# Side-chain swaps in a minibinder against a HicA family toxin

The starting design is a 73-residue minibinder that rests two helices and their connecting loop against its target, the HicA family toxin of a Bifidobacteriaceae toxin-antitoxin system.

Target sequence: MQCLFTELINRHILICVKRKELEKKLNQLARSTNRQITWSEGGNHSKVCIGELATTVPRHNEINELTARSIIRYFERNLQA

Starting design: SPEEEERIEVLLDFAPRHASATGEPIAEIVMFLYGYIRAGGRLPKDASPTQKRWARDYEAFLARVRAARAAQQ

A model of the two together, with the target as the first chain:
């Protein structure tokens, strides 16, 4: 089943969103909740903070959809609009 | 399957929380655990110590979510 595991990963990589679109969504969430958004850069990933919440974000121009969805969901559920 | 869908939903909550707490790269967590879930909750033979810990922590988180949901009934 090693091929199945690898194929599942590869198929989800094909469903991607632009990092700029993720950034736009996170900026909108920060504005709608009247909180500051900041970014800091590391080697292989960025850290984004909105208010007191933080998580990591891939540095690539395209981000796997599941990854992007989890980041947006995290801030949406833990920031009050 | 319904169980697989539940596990993926829980993964979406787990990954950002875990990345926040540890500083680990969220994309690697998501990609590994998605494959792990799709493989029926089986670790690949060559899983790293970090990947084994992700699976263990994910399963603990899933168990807590399920227990909380059962208490709501």
């Amino acid at each position: 089943m090693q091929c199945l595991f690898t194929e599942l990963i590869n198929r989800h990589i094909l469903i991607c969103v632009k990092r700029k679109e993720l950034e736009k969504k996170l900026n909108q969430l920060a504005r709608s909740t009247n909180r500051q958004i900041t970014w800091s850069e590391g080697g292989n990933h960025s850290k984004v903070c909105i208010g007191e919440l933080a998580t990591t974000v891939p540095r690539h121009n395209e981000i796997n959809e599941l990854t992007a969805r989890s980041i947006i969901r995290y801030f949406e559920r833990n920031l009050q609009a | 399957s319904p169980e697989e869908e539940e596990r993926i939903e829980v993964l979406l909550d787990f990954a950002p929380r875990h990345a926040s707490a540890t500083g680990e790269p969220i994309a690697e967590i998501v990609m590994f655990l998605y494959g792990y879930i799709r493989a029926g909750g089986r670790l690949p033979k060559d899983a790293s110590p970090t990947q084994k810990r992700w699976a263990r922590d994910y399963e603990a988180f899933l168990a807590r979510v399920r227990a909380a949901r059962a208490a709501q009934q």

All structures and binding outcomes here are predicted, not measured.

On the binder's first helix, Glu9 and Asp13 form salt bridges with target Arg73, and Asp13 also reaches target Arg77. Binder Leu12 and Pro16 lie against the helical surface running from target Leu66 to Tyr74, while binder Ser20 hydrogen-bonds to target Ala54 and Tyr74. Around the loop, the backbones of binder Glu24 and Ile26 bond to Thr56 on a target strand. The second helix covers target Ile13, Pro58, Leu66 and Thr67.

Each step is compared with the working design, the best sequence so far. Swaps always name binder residues.

## Ala27Asp

Ala27Asp is a predicted gain for binding. Alanine, early in the second helix, simply rests against target Pro58. Aspartate keeps that contact and adds a hydrogen bond to target His45, while binder Arg17 gains one to target Asn78. These additions appear to outweigh the hydrogen bonds lost to target Tyr74 and Thr56. Asp27 enters the working design.

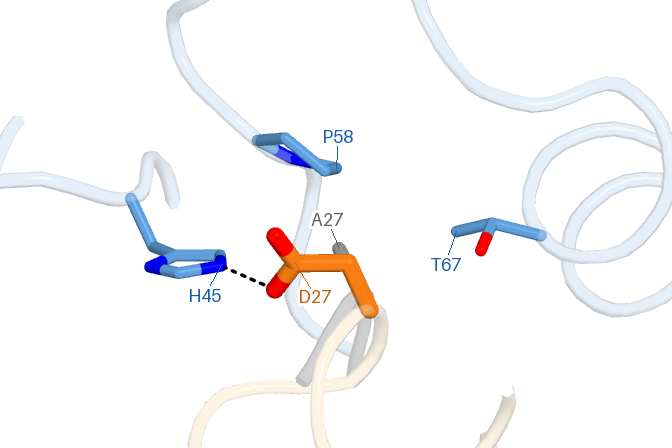
Ala27Asp, with the old side chain in gray, the new one in orange, and target His45, Pro58 and Thr67 in blue. Only one of the repeated predictions is pictured each time, with dashes for its possible hydrogen bonds; a bond that most other predictions lack is treated as absent in the text.

## Ser20His

The Ser20His variant is predicted to bind about as tightly as the working design. Serine, on the first helix, hydrogen-bonds to the backbone of target Ala54. Histidine instead lies against target Ala54 and Thr55, apparently an even trade of a polar bond for surface contact. Ser20 stays.

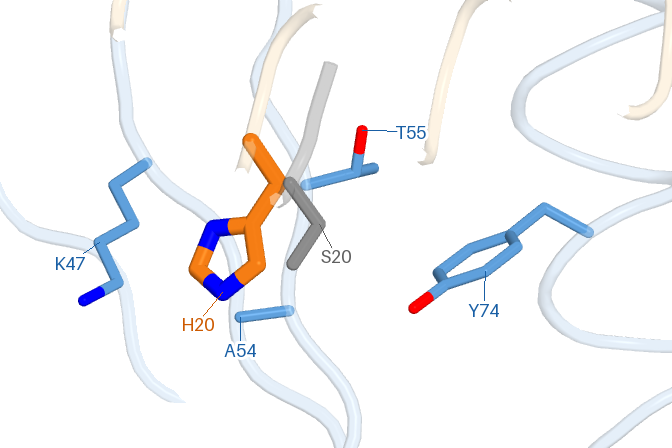
Ser20His beside target Lys47, Ala54, Thr55 and Tyr74.

## Ser20Gly

In the modelled complex, Ser20Gly enhances affinity. Glycine gives up the bond to target Ala54 and only grazes that strand, but binder Ala19 now meets target Thr56, and binder Glu5 bonds to target Thr6. Removing the side chain may let the helix settle in a way that neither serine nor histidine allows. Gly20 is carried forward.

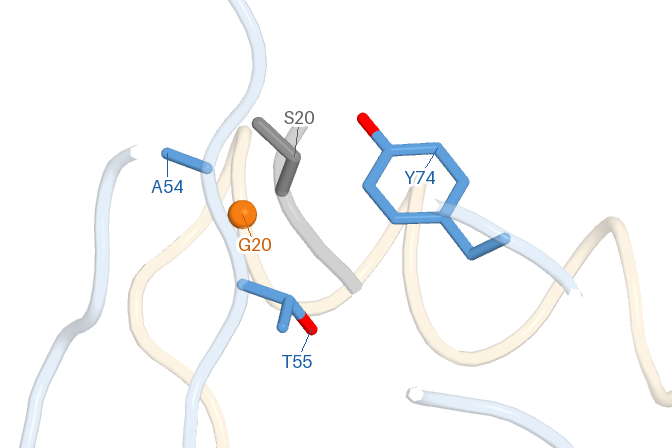
Ser20Gly beside target Ala54, Thr55 and Tyr74.

## Arg17Ile

The sequence containing Arg17Ile is expected to bind with unchanged tightness. Both side chains reach from the first helix to target Tyr74, but isoleucine cannot make arginine's hydrogen bond to target Asn78. That bond seems dispensable here, as does the one from binder Glu5 to target Thr6, which also goes. Arg17 stays.

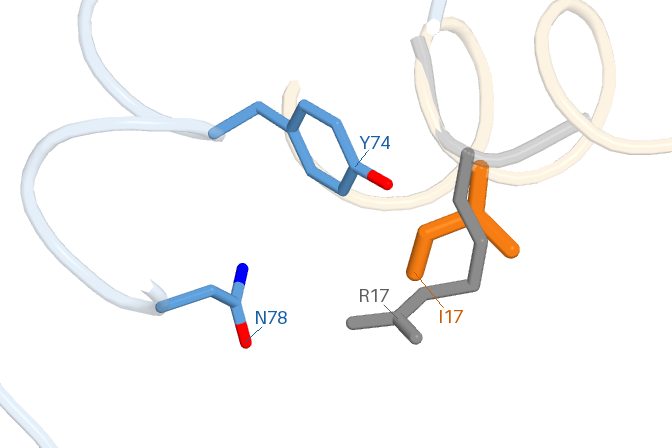
Arg17Ile with target Tyr74 and Asn78.

## Pro25Ile

Pro25Ile is a computed loss for binding. Either loop residue touches target His45. Elsewhere, a hydrogen bond to target Thr67 appears and the one to target Thr6 disappears, so the contacts do not readily explain the result. Proline restricts the backbone and may help hold the loop in shape. It is retained.

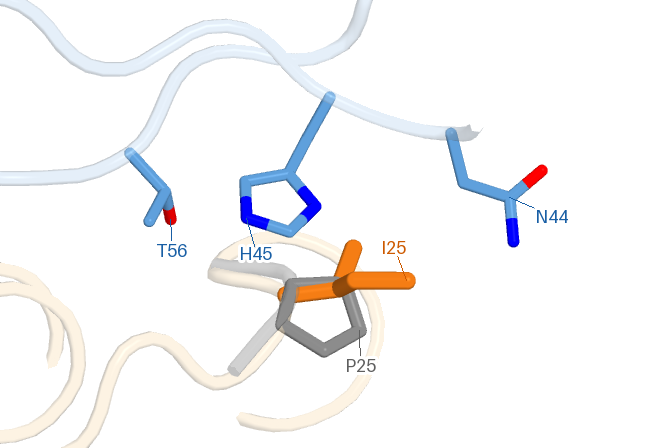
Pro25Ile near target Asn44, His45 and Thr56.

## Glu5Gln

The Glu5Gln variant is predicted to hold the target about as tightly as the working design. Glutamate, early in the first helix, touches target Gln2 and hydrogen-bonds to target Thr6 and the Cys3 backbone. Glutamine merely brushes target Phe5, suggesting that those bonds near the target's chain end contribute little. The swap is set aside.

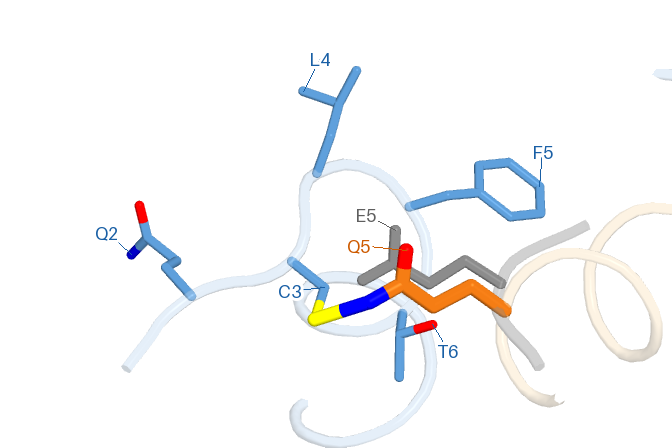
Glu5Gln alongside the target stretch from Gln2 to Thr6.

## Glu24Asp

Glu24Asp is affinity-neutral in the modelled complex. In the working design, this loop residue once again bonds to target Thr56 through its backbone, and aspartate does the same. A backbone interaction can plausibly survive a shorter side chain of the same charge. Glu24 stays.

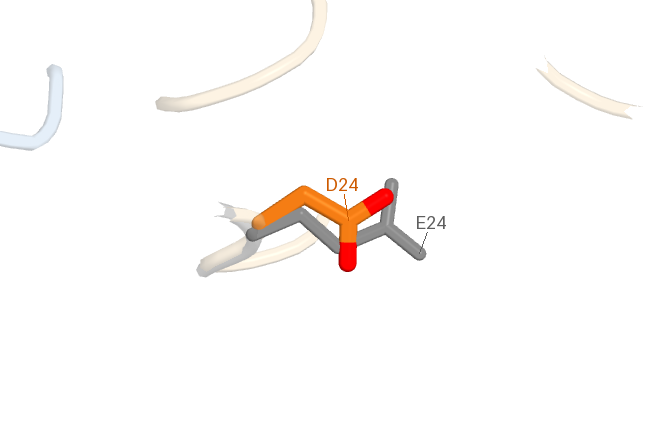
Glu24Asp, with no target residue close enough to be drawn.

## Ala19Thr

The sequence containing Ala19Thr is expected to bind more loosely. Alanine, on the first helix, fits against target Thr56. Threonine adds hydrogen bonds to target Thr55 and Thr56, but binder Ile26 loses its backbone bond to the latter, and binder Met31 leaves target Ile13. The branched side chain probably disturbs the surrounding fit by more than its new bonds repay. Ala19 is kept.

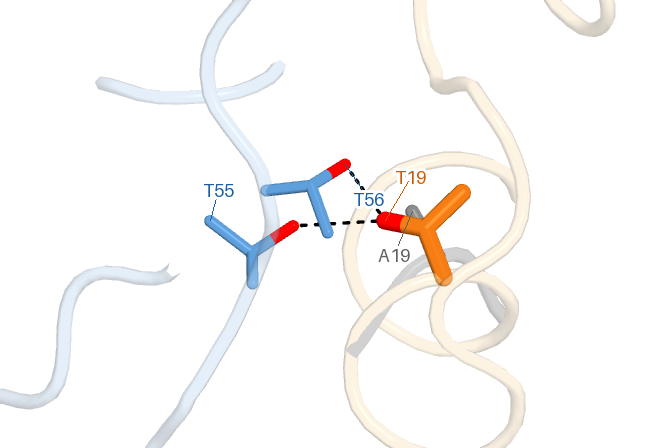
Ala19Thr against target Thr55 and Thr56.

## Glu9Phe

Glu9Phe is predicted to be binding-neutral. This first-helix position exchanges a salt bridge with target Arg73 for contact with target Phe5. The aromatic contact may compensate, or the bridge may matter little because binder Asp13 also pairs with that arginine. Glu9 stays.

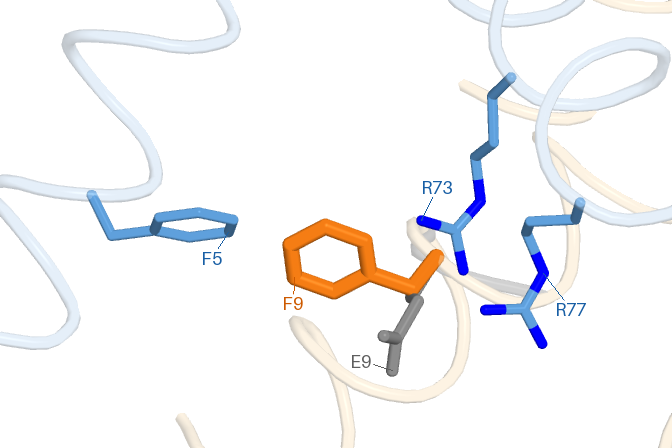
Glu9Phe with target Phe5, Arg73 and Arg77.

## Glu4Val/Arg38Asn

The Glu4Val/Arg38Asn variant is predicted to bind more tightly than the working design. Glu4, on the first helix, only skims target Thr6, while Arg38, on the second, hydrogen-bonds to target Asn10. Neither replacement makes a lasting contact, and binder Glu5 loses its bond to target Thr6. The contacts leave the gain unexplained, and neither swap can be credited alone. Both are carried forward.

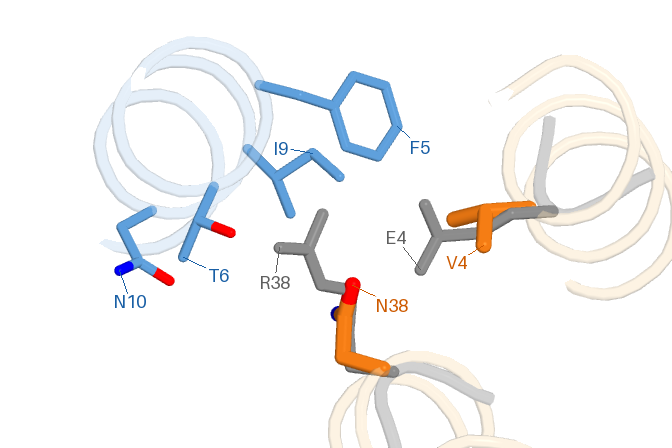
Glu4Val/Arg38Asn with target Phe5, Thr6, Ile9 and Asn10.

## Asp27Val

Asp27Val sharply reduces computed affinity. Valine still reaches target Pro58 from the second helix but cannot hydrogen-bond to target His45. Since alanine also fares worse than aspartate, this site appears to prefer a polar group to nonpolar contact alone. Asp27 remains.

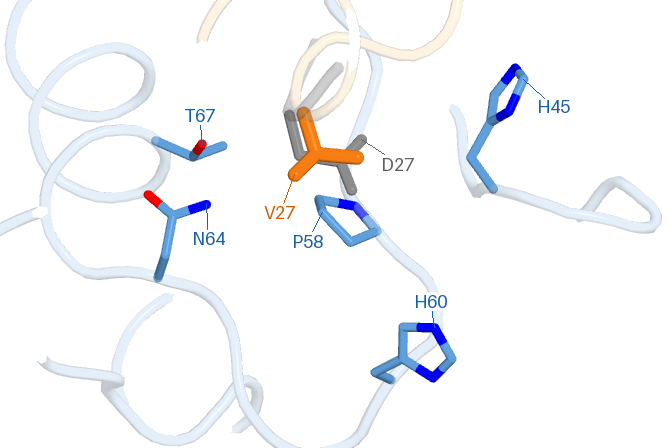
Asp27Val among target His45, Pro58, His60, Asn64 and Thr67.

## Val30Ser

The sequence containing Val30Ser is expected to bind more loosely. Valine, on the second helix, sits against target Leu66. The smaller, polar serine makes only glancing contact with target Leu66 and Thr67, and binder Met31 parts from target Ile13. Poorer hydrophobic coverage is the likely cost, and Val30 is kept.

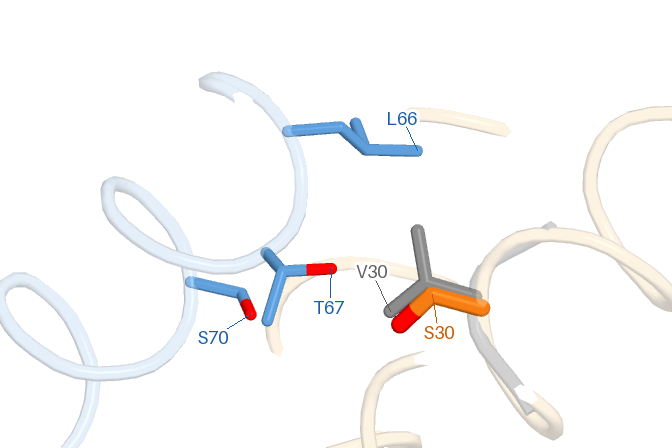
Val30Ser beside target Leu66, Thr67 and Ser70.

## Ala19Gln

Ala19Gln is a large predicted loss for binding. Alanine nestles against target Thr56, whereas the glutamine variant cannot be placed reliably on the target, leaving no new contacts to interpret. Together with the threonine result, this suggests there is room for little more than a methyl group. Ala19 stays.

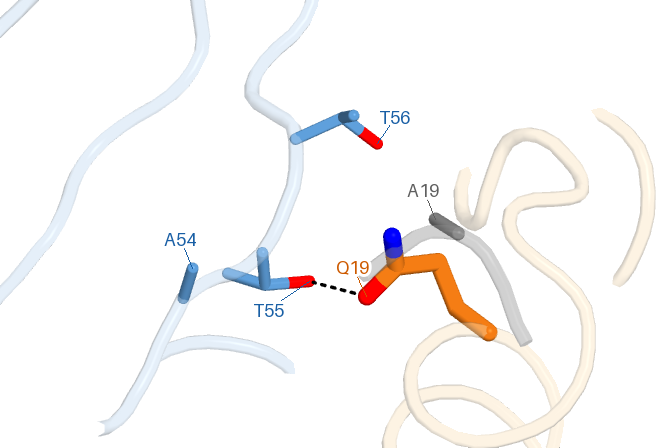
Ala19Gln near target Ala54, Thr55 and Thr56.

## Pro16Leu

The Pro16Leu variant is predicted to bind far less tightly than the working design. Proline, within the first helix, lies against target Ser70 and Tyr74 while its backbone bonds to target Thr55. With leucine, the arrangement of the complex becomes uncertain. Proline's compact ring, or its effect on helix shape, may be what suits this spot. Pro16 remains.

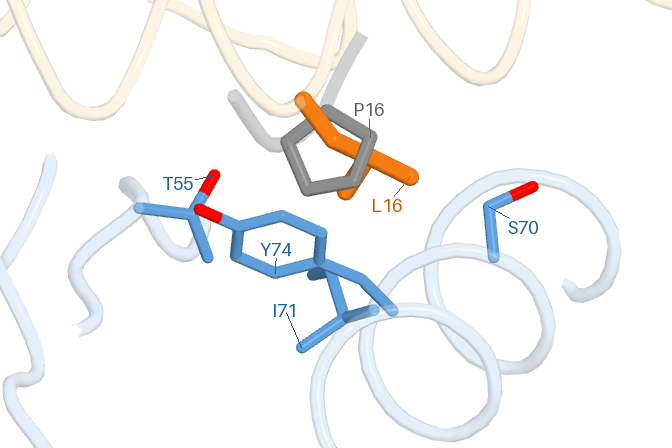
Pro16Leu with target Thr55, Ser70, Ile71 and Tyr74.

## Tyr34Arg

In the modelled complex, Tyr34Arg is affinity-neutral. Tyrosine, on the second helix, touches target Ile13 and Leu66. Arginine keeps only the latter contact, perhaps through its long aliphatic stem, and binder Met31 also loses target Ile13. Covering that isoleucine therefore seems optional. Tyr34 stays.

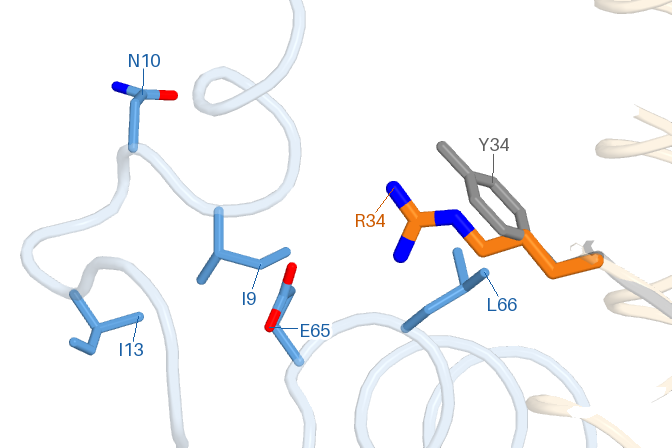
Tyr34Arg near target Ile9, Asn10, Ile13, Glu65 and Leu66.

## Asp27Asn

The sequence containing Asp27Asn is expected to bind with much the same tightness. Asparagine keeps the contact with target Pro58 and hydrogen-bonds to target Thr67 in place of His45. Set beside alanine and valine, it suggests that hydrogen bonding matters more here than negative charge. The working design keeps Asp27.

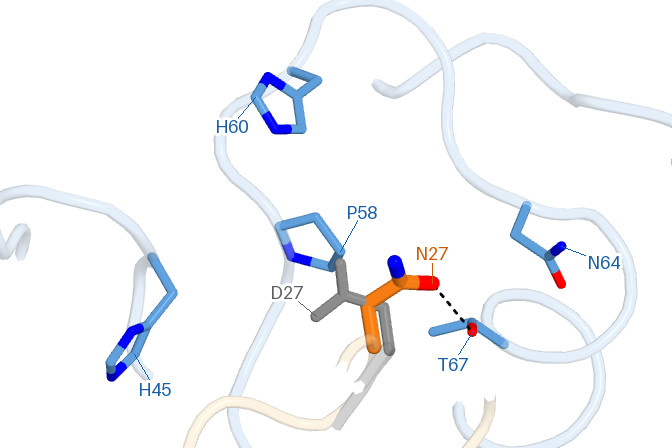
Asp27Asn among target His45, Pro58, His60, Asn64 and Thr67.

## Arg17Ile/Gly20Ser

Arg17Ile/Gly20Ser is a large computed loss for binding. Isoleucine stays against target Tyr74 but drops the bond to target Asn78. Serine regains its bond to the backbone of target Ala54, while binder Glu24 and Ile26 lose their backbone bonds to target Thr56.

The earlier single swaps cast suspicion on serine, since glycine outperforms it and Arg17Ile alone is neutral. The two swaps may nevertheless compound each other, and neither is kept.

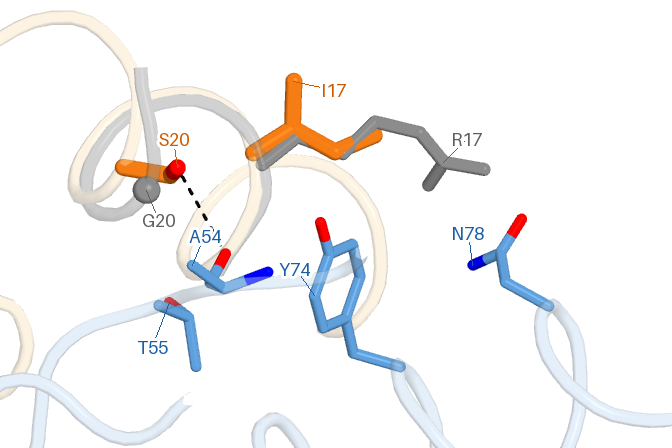
Arg17Ile/Gly20Ser with target Ala54, Thr55, Tyr74 and Asn78.

## Ser1Val/Val30Tyr

The Ser1Val/Val30Tyr variant is predicted to bind much less tightly than the working design. The binder's first residue has no stable contact in either form. At position 30, tyrosine abandons target Leu66 and hydrogen-bonds to target Ser70. Binder Leu12 loses both of those partners, and binder Pro16 loses target Ser70. Crowding by the large ring is a plausible cause, although the paired swap does not isolate it. Both swaps are dropped.

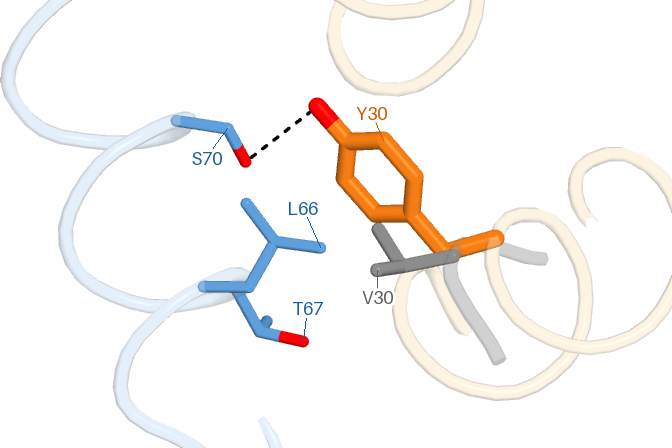
Val30Tyr beside target Leu66, Thr67 and Ser70.

## The design with Glu4Val/Ser20Gly/Ala27Asp/Arg38Asn

The best design overall carries Glu4Val/Ser20Gly/Ala27Asp/Arg38Asn. Its predicted binding is far better than that of the starting design, and its interface is modelled with confidence.

Final sequence: SPEVEERIEVLLDFAPRHAGATGEPIDEIVMFLYGYINAGGRLPKDASPTQKRWARDYEAFLARVRAARAAQQ

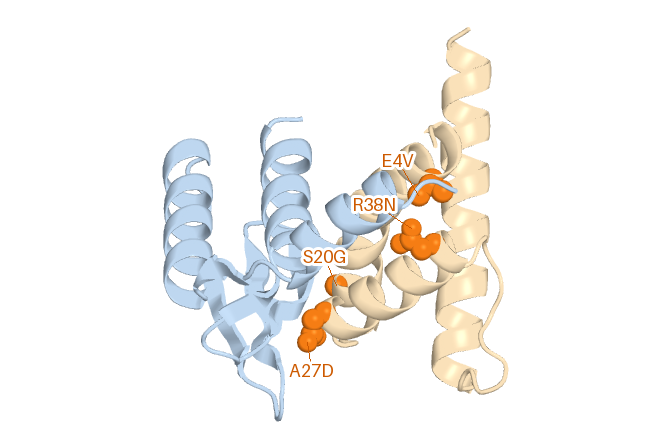
The whole final complex, with the target in pale blue, the binder in pale orange and side chains that differ from the start as orange spheres.

## What this target wants from a binder

The predictions favor a close fit along the target strand from Ala54 to Thr56. On the binder, that means proline at 16, alanine at 19 and glycine at 20, followed by a loop that keeps Pro25 and lets the backbones of residues 24 and 26 reach target Thr56. Binder position 27 does best with a short hydrogen-bonding side chain, aspartate or asparagine, beside target His45, Pro58 and Thr67.

Along the target helix, the favored design covers Leu66 with binder Leu12 and a compact hydrophobic Val30, and pairs binder Asp13 with target Arg73 and Arg77. The roles of Leu12 and Asp13 rest on contacts alone, since neither is swapped. Binder positions 5, 9, 17, 24 and 34 each tolerate the single replacement tried, and Val4 with Asn38 is favored as a pair for reasons the contacts do not reveal.

The predictions argue against larger side chains at binder positions 16, 19 and 20, isoleucine at 25, nonpolar residues at 27, and serine or probably a bulky ring at 30. Above all, they discourage adding a hydrogen bond at the expense of the surrounding fit.